The target was a glyoxalase from Actinomycetes, with this sequence: MRLHHVQVGCPRGGEDDARRFYGEGLGMVEVDKPPLLAGRGGCWFRSYADDRAGGRVVAAEIHVGVDVPATPGRRAHPALVVDHVQELEDIARRLRDLGFVVDTTERHTFPGYERFHAVDAAGNRVEVMAEAGAGRSGDR

The starting binder was a nanobody, numbered sequentially along its chain: QLQLVESGGGLVQAGGSMRLSCAASRNFNILSMGWHRQAPGKQRELVAKILGGYPYYADSVKGRFTISRDNTKNTVYLQMNSLKVEDTAVYYCAAELVSDGEDYWGQGTQVTVSS

Co-folded model of the target and the binder:
């Protein structure tokens, strides 16, 4: 079993705000929806990793759909892993520069990881994390 | 710890207006912030909230109530217009933090609408 994608909601006309968060902020790549789904609004995002055959595989996929926002008491959220703590910090900076809330209160509370939580324009909580010490500059 | 400080409330005639405010005690990152109300013998119900950058309203208050946010102070306001006797309740400020799944509540303020 493996995760294929996570769907999150946005209001009608909220796709450009989603592009700011998932595209510009997180660095994910927008992809076309299948033709049968293209008329429903929303936008889809992927991130890729290299495979051993020299190709690329989908490492994560977020579907933003036009939806009514969730009710209060909502802990459900995707958690996205990046390769290095520096990448984590760069994403946090880009999200803040774009005007999104980035919360570092829980940065060190998950053993073996550094992380932050952010919120897109529609109120969807997203967690971004890196293994502690991964790819730090100055490591010998 | 997050504390919510409410102000406003009181007695008003039907058809009148009232404004409530609620401020978070510190610069926490707020996921949602808004108002619930509880009439005597009834369950607490959502009135209005801001979630992310968007407002949401219960059907019973749409067009009469407006929620707004001061983005610099983690403060929300509820403007209540065209008040009805059935709007009589204790109004509670509520907030959810980005960092946890806990709901935080104010002490509540009484709103009484007389005919």
């Amino acid at each position: 079993m493996r995760l294929h994608h996570v769907q999150v909601g946005c209001p009608r006309g909220g796709e450009d705000d989603a592009r700011r968060f998932y595209g510009e902020g997180l660095g994910m790549v927008e992809v076309d929806k299948p033709p049968l789904l293209a008329g429903r609004g929303g936008c889809w995002f992927r991130s890729y990793a290299d495979d051993r055959a020299g190709g690329r595989v989908v490492a994560a996929e977020i579907h933003v759909g036009v939806d009514v926002p969730a009710t209060p008491g909502r802990r459900a959220h995707p958690a996205l892993v990046v390769d290095h703590v520096q990448e984590l910090e760069d994403i946090a900076r880009r999200l803040r520069d774009l005007g999104f809330v980035v919360d570092t209160t829980e940065r060190h509370t998950f053993p073996g990881y550094e992380r932050f939580h952010a919120v897109d324009a529609a109120g969807n909580r997203v967690e971004v994390m890196a293994e502690a010490g991964a790819g730090r500059s100055g490591d010998r | 710890q997050l504390q919510l400080v409410e102000s406003g409330g009181g007695l008003v005639q039907a058809g009148g207006s009232m404004r409530l405010s609620c401020a978070a005690s510190r610069n926490f990152n707020i996921l949602s912030m808004g108002w619930h109300r509880q009439a005597p013998g009834k369950q607490r119900e959502l009135v209005a909230k801001i979630l992310g950058g968007y407002p949401y309203y219960a059907d019973s208050v749409k067009g009469r109530f407006t929620i707004s946010r001061d983005n610099t102070k983690n403060t929300v306001y509820l403007q209540m217009n065209s008040l009805k006797v059935e709007d009589t309740a204790v109004y509670y400020c509520a907030a959810e933090l980005v960092s946890d799944g806990e709901d935080y509540w104010g002490q509540g303020t009484q709103v009484t609408v007389s005919s």

All structures and binding outcomes described here were computational predictions, and none was measured experimentally.

The first candidate carried L31I+D103E. Binder L31, in CDR1, lay against target V119 and G123, and binder D103, in CDR3, formed a salt bridge with target R74. For this pair, predicted binding was higher, and the candidate became the reference, the design on which further changes were made. I31 also reached target R125, whereas E103 made no steady contact and binder E96 lost its own salt bridge to R74. A better fit of the branched isoleucine may have outweighed those losses, although neither change was tested alone.

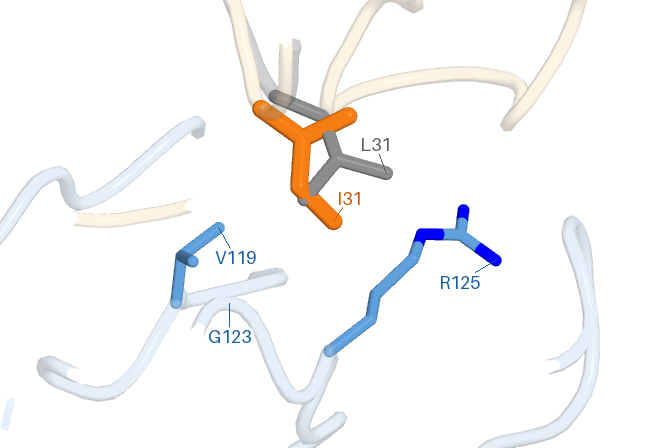
L31I beside target V119, G123 and R125, with the old side chain gray, the new one orange and target residues blue. Only one of the repeated predictions is pictured each time, with dashes for its possible hydrogen bonds; some don't hold up in repeat predictions, and the text doesn't count them.

G53Y altered a CDR2 glycine whose backbone was hydrogen-bonded to that of target A121. When it was applied, binding was predicted to strengthen, and the change was kept. Y53 preserved that bond, packed against target F100 and A121, and hydrogen-bonded to the backbone of target G99. The ring probably covered nonpolar surface that glycine had left exposed.

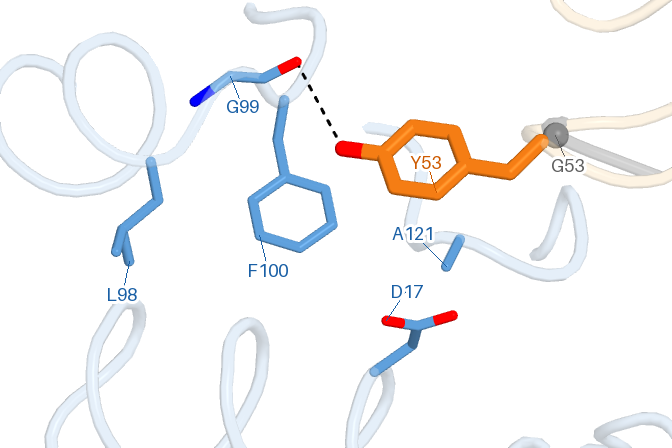
G53Y with target D17, L98, G99, F100 and A121.

G52S replaced the adjacent CDR2 glycine, which only grazed target residues D120 to G123. Relative to the reference, it was predicted to be highly detrimental and was discarded. S52 gained no substantial contact, while binder Y53 lost both hydrogen bonds and its packing against target F100. The loop may have needed glycine's small size or backbone freedom to position its neighbor.

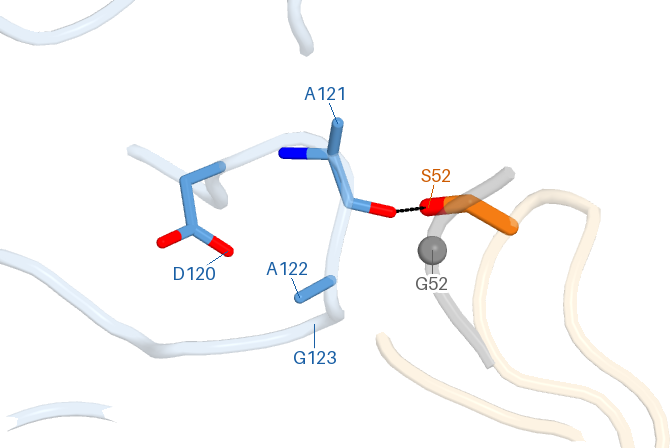
G52S with target D120, A121, A122 and G123.

V98D changed a CDR3 valine that rested on target D103, H117 and V119 and made a backbone hydrogen bond to target R125. All told, the variant was computed to bind far more weakly and was dropped. It could not be placed reliably on the target. Burying a carboxylate in a site that had held valine, beside the acidic target D103, was probably costly.

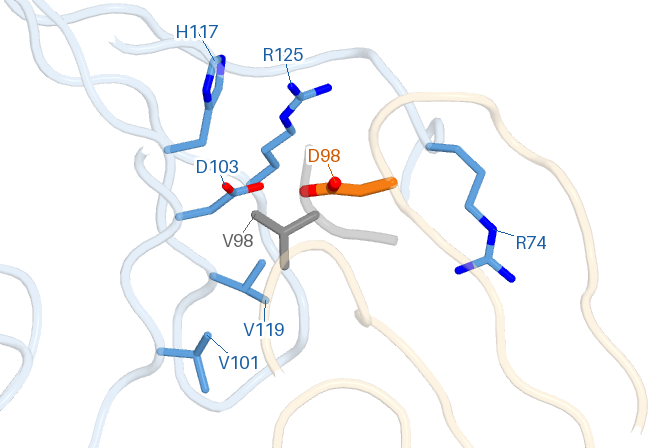
V98D with target D103, H117, V119 and R125.

In I31W+D100E, the original CDR1 isoleucine touched target V119 and G123, and the backbone of binder D100, in CDR3, bonded to target R75. This binder was predicted to bind much more weakly than the reference, which was retained. No dependable binding arrangement emerged. Tryptophan may have been too large for the space at position 31, but its effect could not be separated from that of D100E.

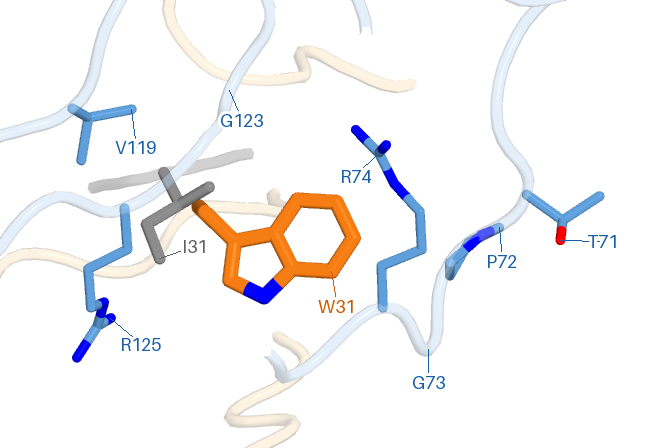
I31W with target P72, R74, V119, G123 and R125.

N29R+G101W combined changes in CDR1 and CDR3. Binder N29 contacted target V101 and D103, hydrogen-bonding to the latter, while binder G101 brushed target R74 and R75. Against the reference, the variant lost on predicted affinity and was set aside. R29 kept the packing without the hydrogen bond, and W101 lay against target R75, H77 and R125. Binder S99 traded contact with target T105 for a bond to target D103, binder I31 left target G123, and binder E102 lost its salt bridge to R75. The added bulk seemed to disturb more than it supplied.

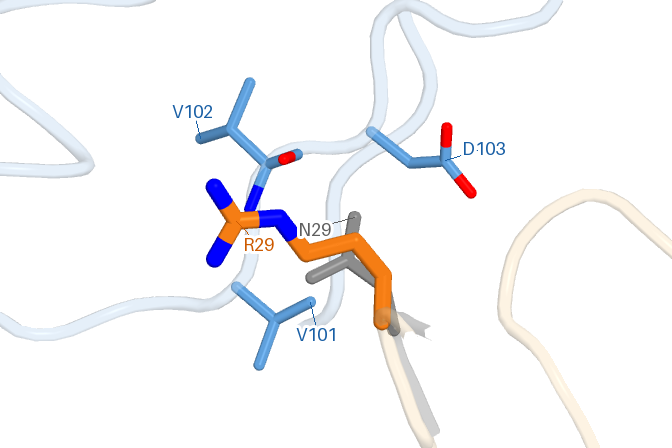
N29R with target V101, V102 and D103.

L51V+Y53W fell within CDR2, where L51 touched target G123 and Y53 engaged target G99, F100 and A121. Modelled binding was higher, and both changes were carried forward. V51 made only glancing contact. W53 gave up the bond to G99 but kept the other contacts and extended to target D17. The broader indole plausibly covered this patch better, although the gain belonged to the pair.

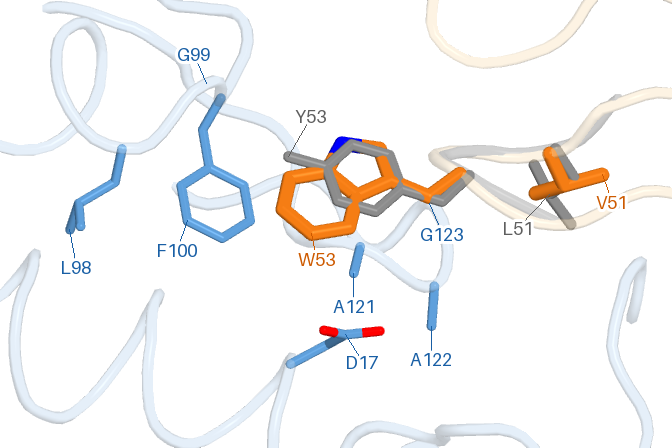
L51V+Y53W with target D17, G99, F100, A121 and G123.

E96L replaced a CDR3 glutamate that lay against target R74 but no longer formed a salt bridge with it. With this change, binding was expected to strengthen, and the candidate became the reference. L96 still packed against R74, while binder V51 gained contact with target P72 and binder Y56 lost contact with target P69. Leucine may have suited the aliphatic stem of the arginine without the cost of shielding an unpaired charge from water.

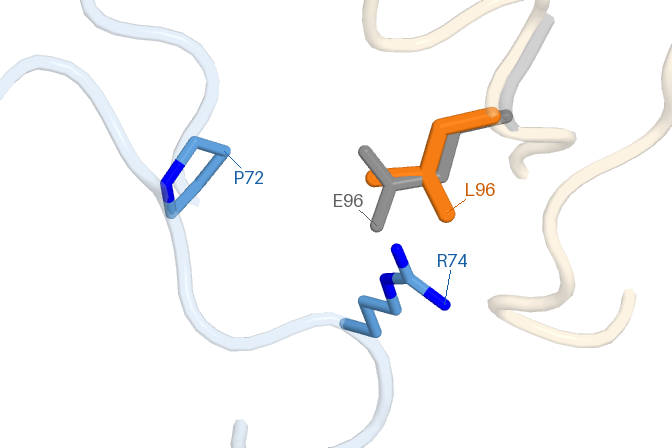
E96L with target P72 and R74.

E102D shortened the CDR3 side chain that formed a salt bridge with target R75. It was predicted to be roughly neutral for binding, so the reference kept E102. D102 made the same bridge, suggesting that either acid could reach its partner.

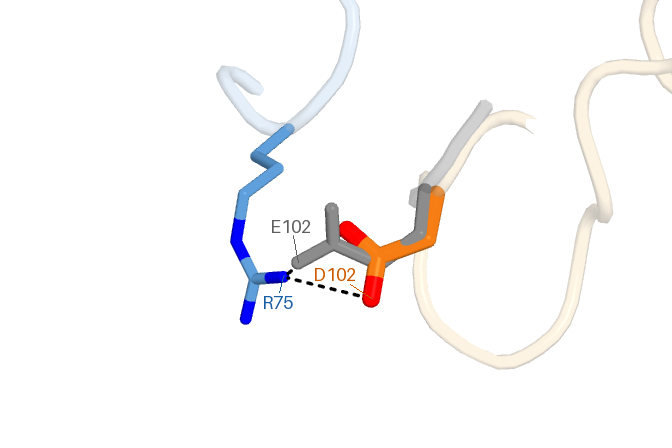
E102D with target R75.

Y54D+S99K introduced two charges. In CDR2, Y54 packed against target P11, D17, A121 and A122 and hydrogen-bonded to D17. In CDR3, S99 touched target T105 and bonded through its backbone to target R125. Overall, the variant was modelled as binding far more weakly and was rejected. Its placement was too uncertain to assign contacts. Exchanging the ring for an acid near D17 was a plausible cause, though the lysine could also have contributed.

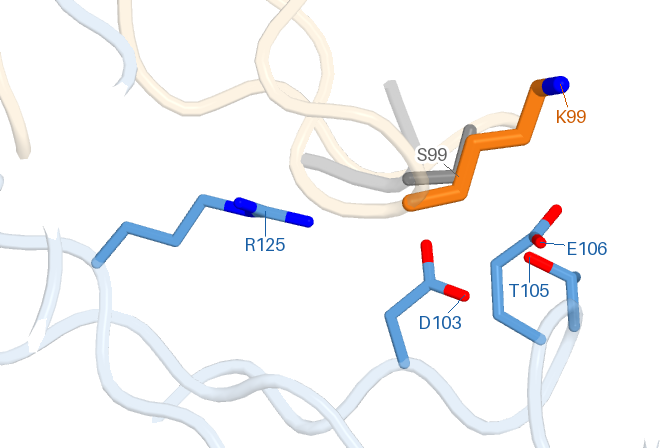
S99K with target D103, T105, E106 and R125.

Y56I+G101L altered two residues with only marginal contacts: Y56 in CDR2, near target A70, and G101 in CDR3, near target R74, R75 and R125. This binder was predicted to bind more weakly than the reference and was not kept. I56 met target P69 and L101 met R75 and R125, but binder I31 came away from target V119, G123 and R125. The new packing apparently came at the expense of the established CDR1 fit.

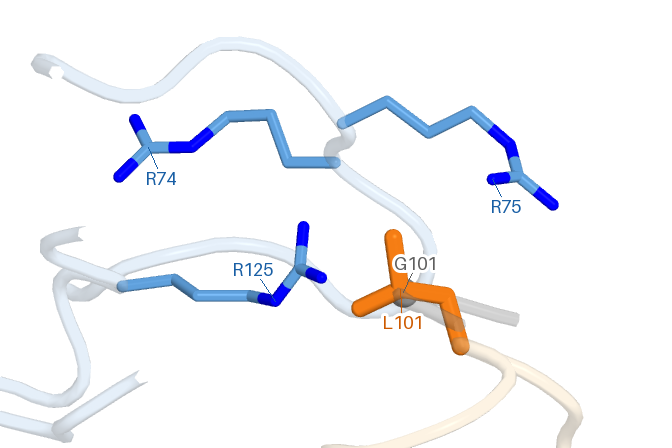
G101L with target R74, R75 and R125.

W53R replaced the CDR2 tryptophan that covered target D17, F100 and A121. The variant lost to the reference on computed affinity, and W53 stayed. R53 retained the packing and backbone bond with A121 but no longer covered D17 or F100, and binder Y54 also stopped packing against D17. The arginine sat close to target R20, so charge repulsion probably compounded the loss of aromatic surface.

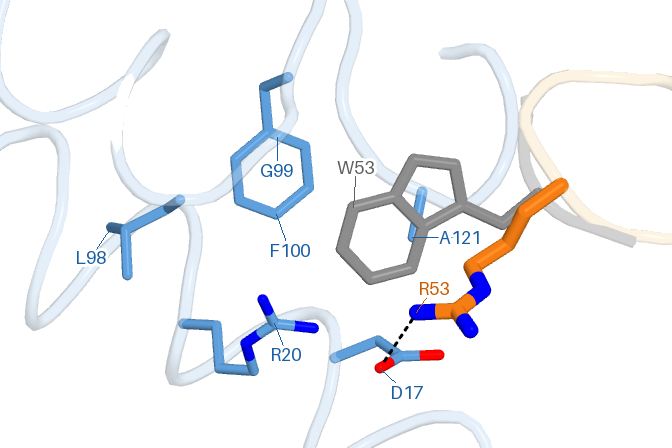
W53R with target D17, R20, F100 and A121.

W53G+E103D restored two starting residues. In the reference, W53 lay on target D17, F100 and A121, and binder E103 had by now formed a salt bridge with target R74. Predicted binding was much lower, and neither reversion was adopted. G53 and D103 of the binder made no stable contacts, and binder Y54 lost its packing against target D17, A121 and A122, although binder Y56 regained target P69. The indole may have helped seat the neighboring ring, but the missing salt bridge could also have mattered.

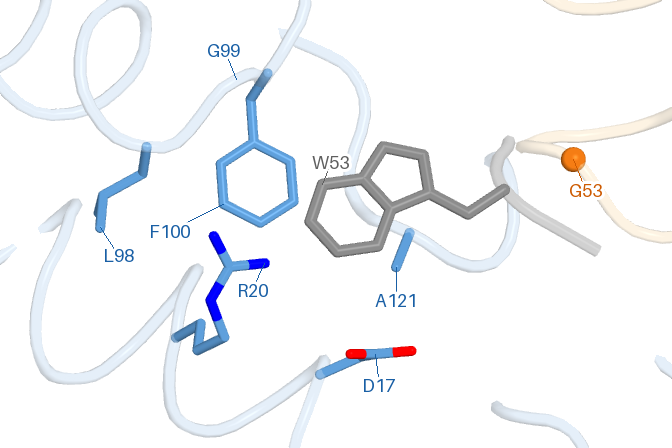
W53G with target D17, R20, F100 and A121.

Y54N changed only the CDR2 tyrosine that contacted target P11, D17, A121 and A122. When it was applied, binding was predicted to weaken, leaving the reference in place. N54 hydrogen-bonded to the backbone of A121 but reproduced neither the packing nor the bond to D17. A small polar group seemed unable to make up for the ring and its hydroxyl.

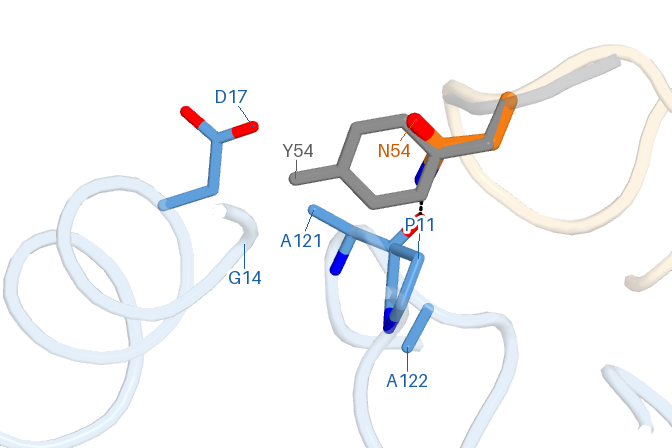
Y54N with target P11, G14, D17, A121 and A122.

Y54V+L96Y replaced that same tyrosine together with the CDR3 leucine resting on target R74. The pair was expected to be strongly detrimental to binding and was discarded. V54 reached only target P11, and Y96 left R74 to pack against target G73 and bond to its backbone. Binder I31 and S99 both lost their contacts with target R125, and S99 also left target T105. A smaller residue in one loop and a larger one in the other may have shifted the binder's seating.

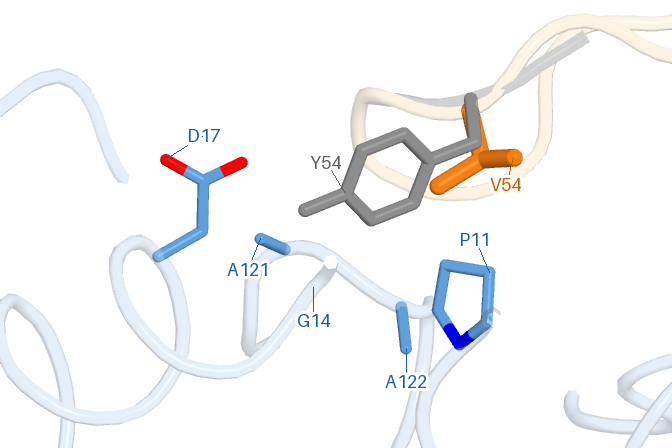
Y54V with target P11, G14, D17, A121 and A122.

V51L+Y54F made two conservative changes in CDR2, where V51 touched target P72 and Y54 hydrogen-bonded to target D17. Taken together, they gave weaker predicted binding and were not retained. L51 contacted target G123 instead of P72, and F54 kept target P11 and A121 but lost D17 and A122. This suggested a role for the tyrosine hydroxyl, although an effect of V51L could not be excluded.

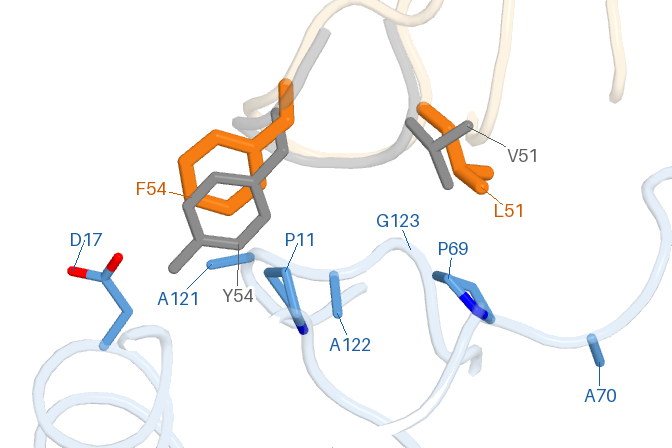
V51L+Y54F with target P11, D17, A121, A122 and G123.

V51Y+W53T enlarged the CDR2 residue on target P72 and shrank the one on target D17, F100 and A121. Against the reference, it lost heavily on predicted affinity and was dropped. Y51 spanned target P72 and G123, but T53 only skimmed A121, without the backbone bond, and binder Y54 lost its packing against D17. A ring at position 51 apparently did not substitute for one at 53.

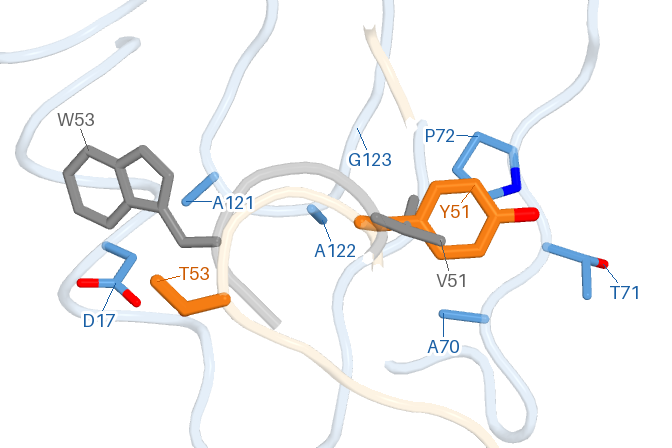
V51Y+W53T with target D17, P72, A121 and G123.

The best design overall carried L31I+L51V+G53W+E96L+D103E. It was predicted to bind far better than the starting nanobody, through a confidently modelled interface, and had this sequence: QLQLVESGGGLVQAGGSMRLSCAASRNFNIISMGWHRQAPGKQRELVAKIVGWYPYYADSVKGRFTISRDNTKNTVYLQMNSLKVEDTAVYYCAALLVSDGEEYWGQGTQVTVSS

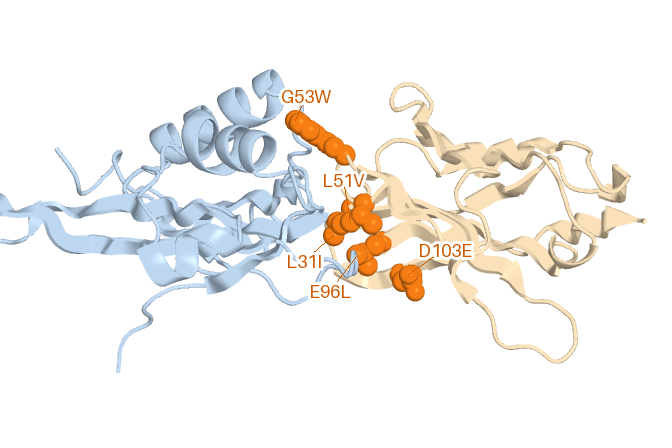
The final complex, with the target pale blue, the binder pale orange and side chains that differ from the start as orange spheres.

The predictions favored a binder with adjacent aromatic residues in CDR2: tryptophan at 53 over target D17, F100 and A121, and tyrosine at 54 against target P11, A121 and A122, with a hydrogen bond to D17. Glycine at 52 appeared to support this arrangement. Aliphatic side chains were favored at binder 31 and 98, around target V119, and at 96, against target R74, while valine at 51 met target P72. Polar contacts completed the preferred interface: binder N29 with target D103, binder K49 with the backbone of target A70, the backbones of binder V98 and S99 with target R125, and acids at binder 102 and 103 with target R75 and R74, respectively. Either aspartate or glutamate served at 102.

The predictions disfavored serine at binder 52, aspartate at 98, and arginine at 53 near target R20. Every candidate that removed the ring at 53 or replaced Y54 also fared worse. Large residues at 29, 31 or 101 and tyrosine at 51 or 96 warranted caution, although they were tried only in pairs. Added contacts were generally not worth having when they displaced those already holding the binder in place.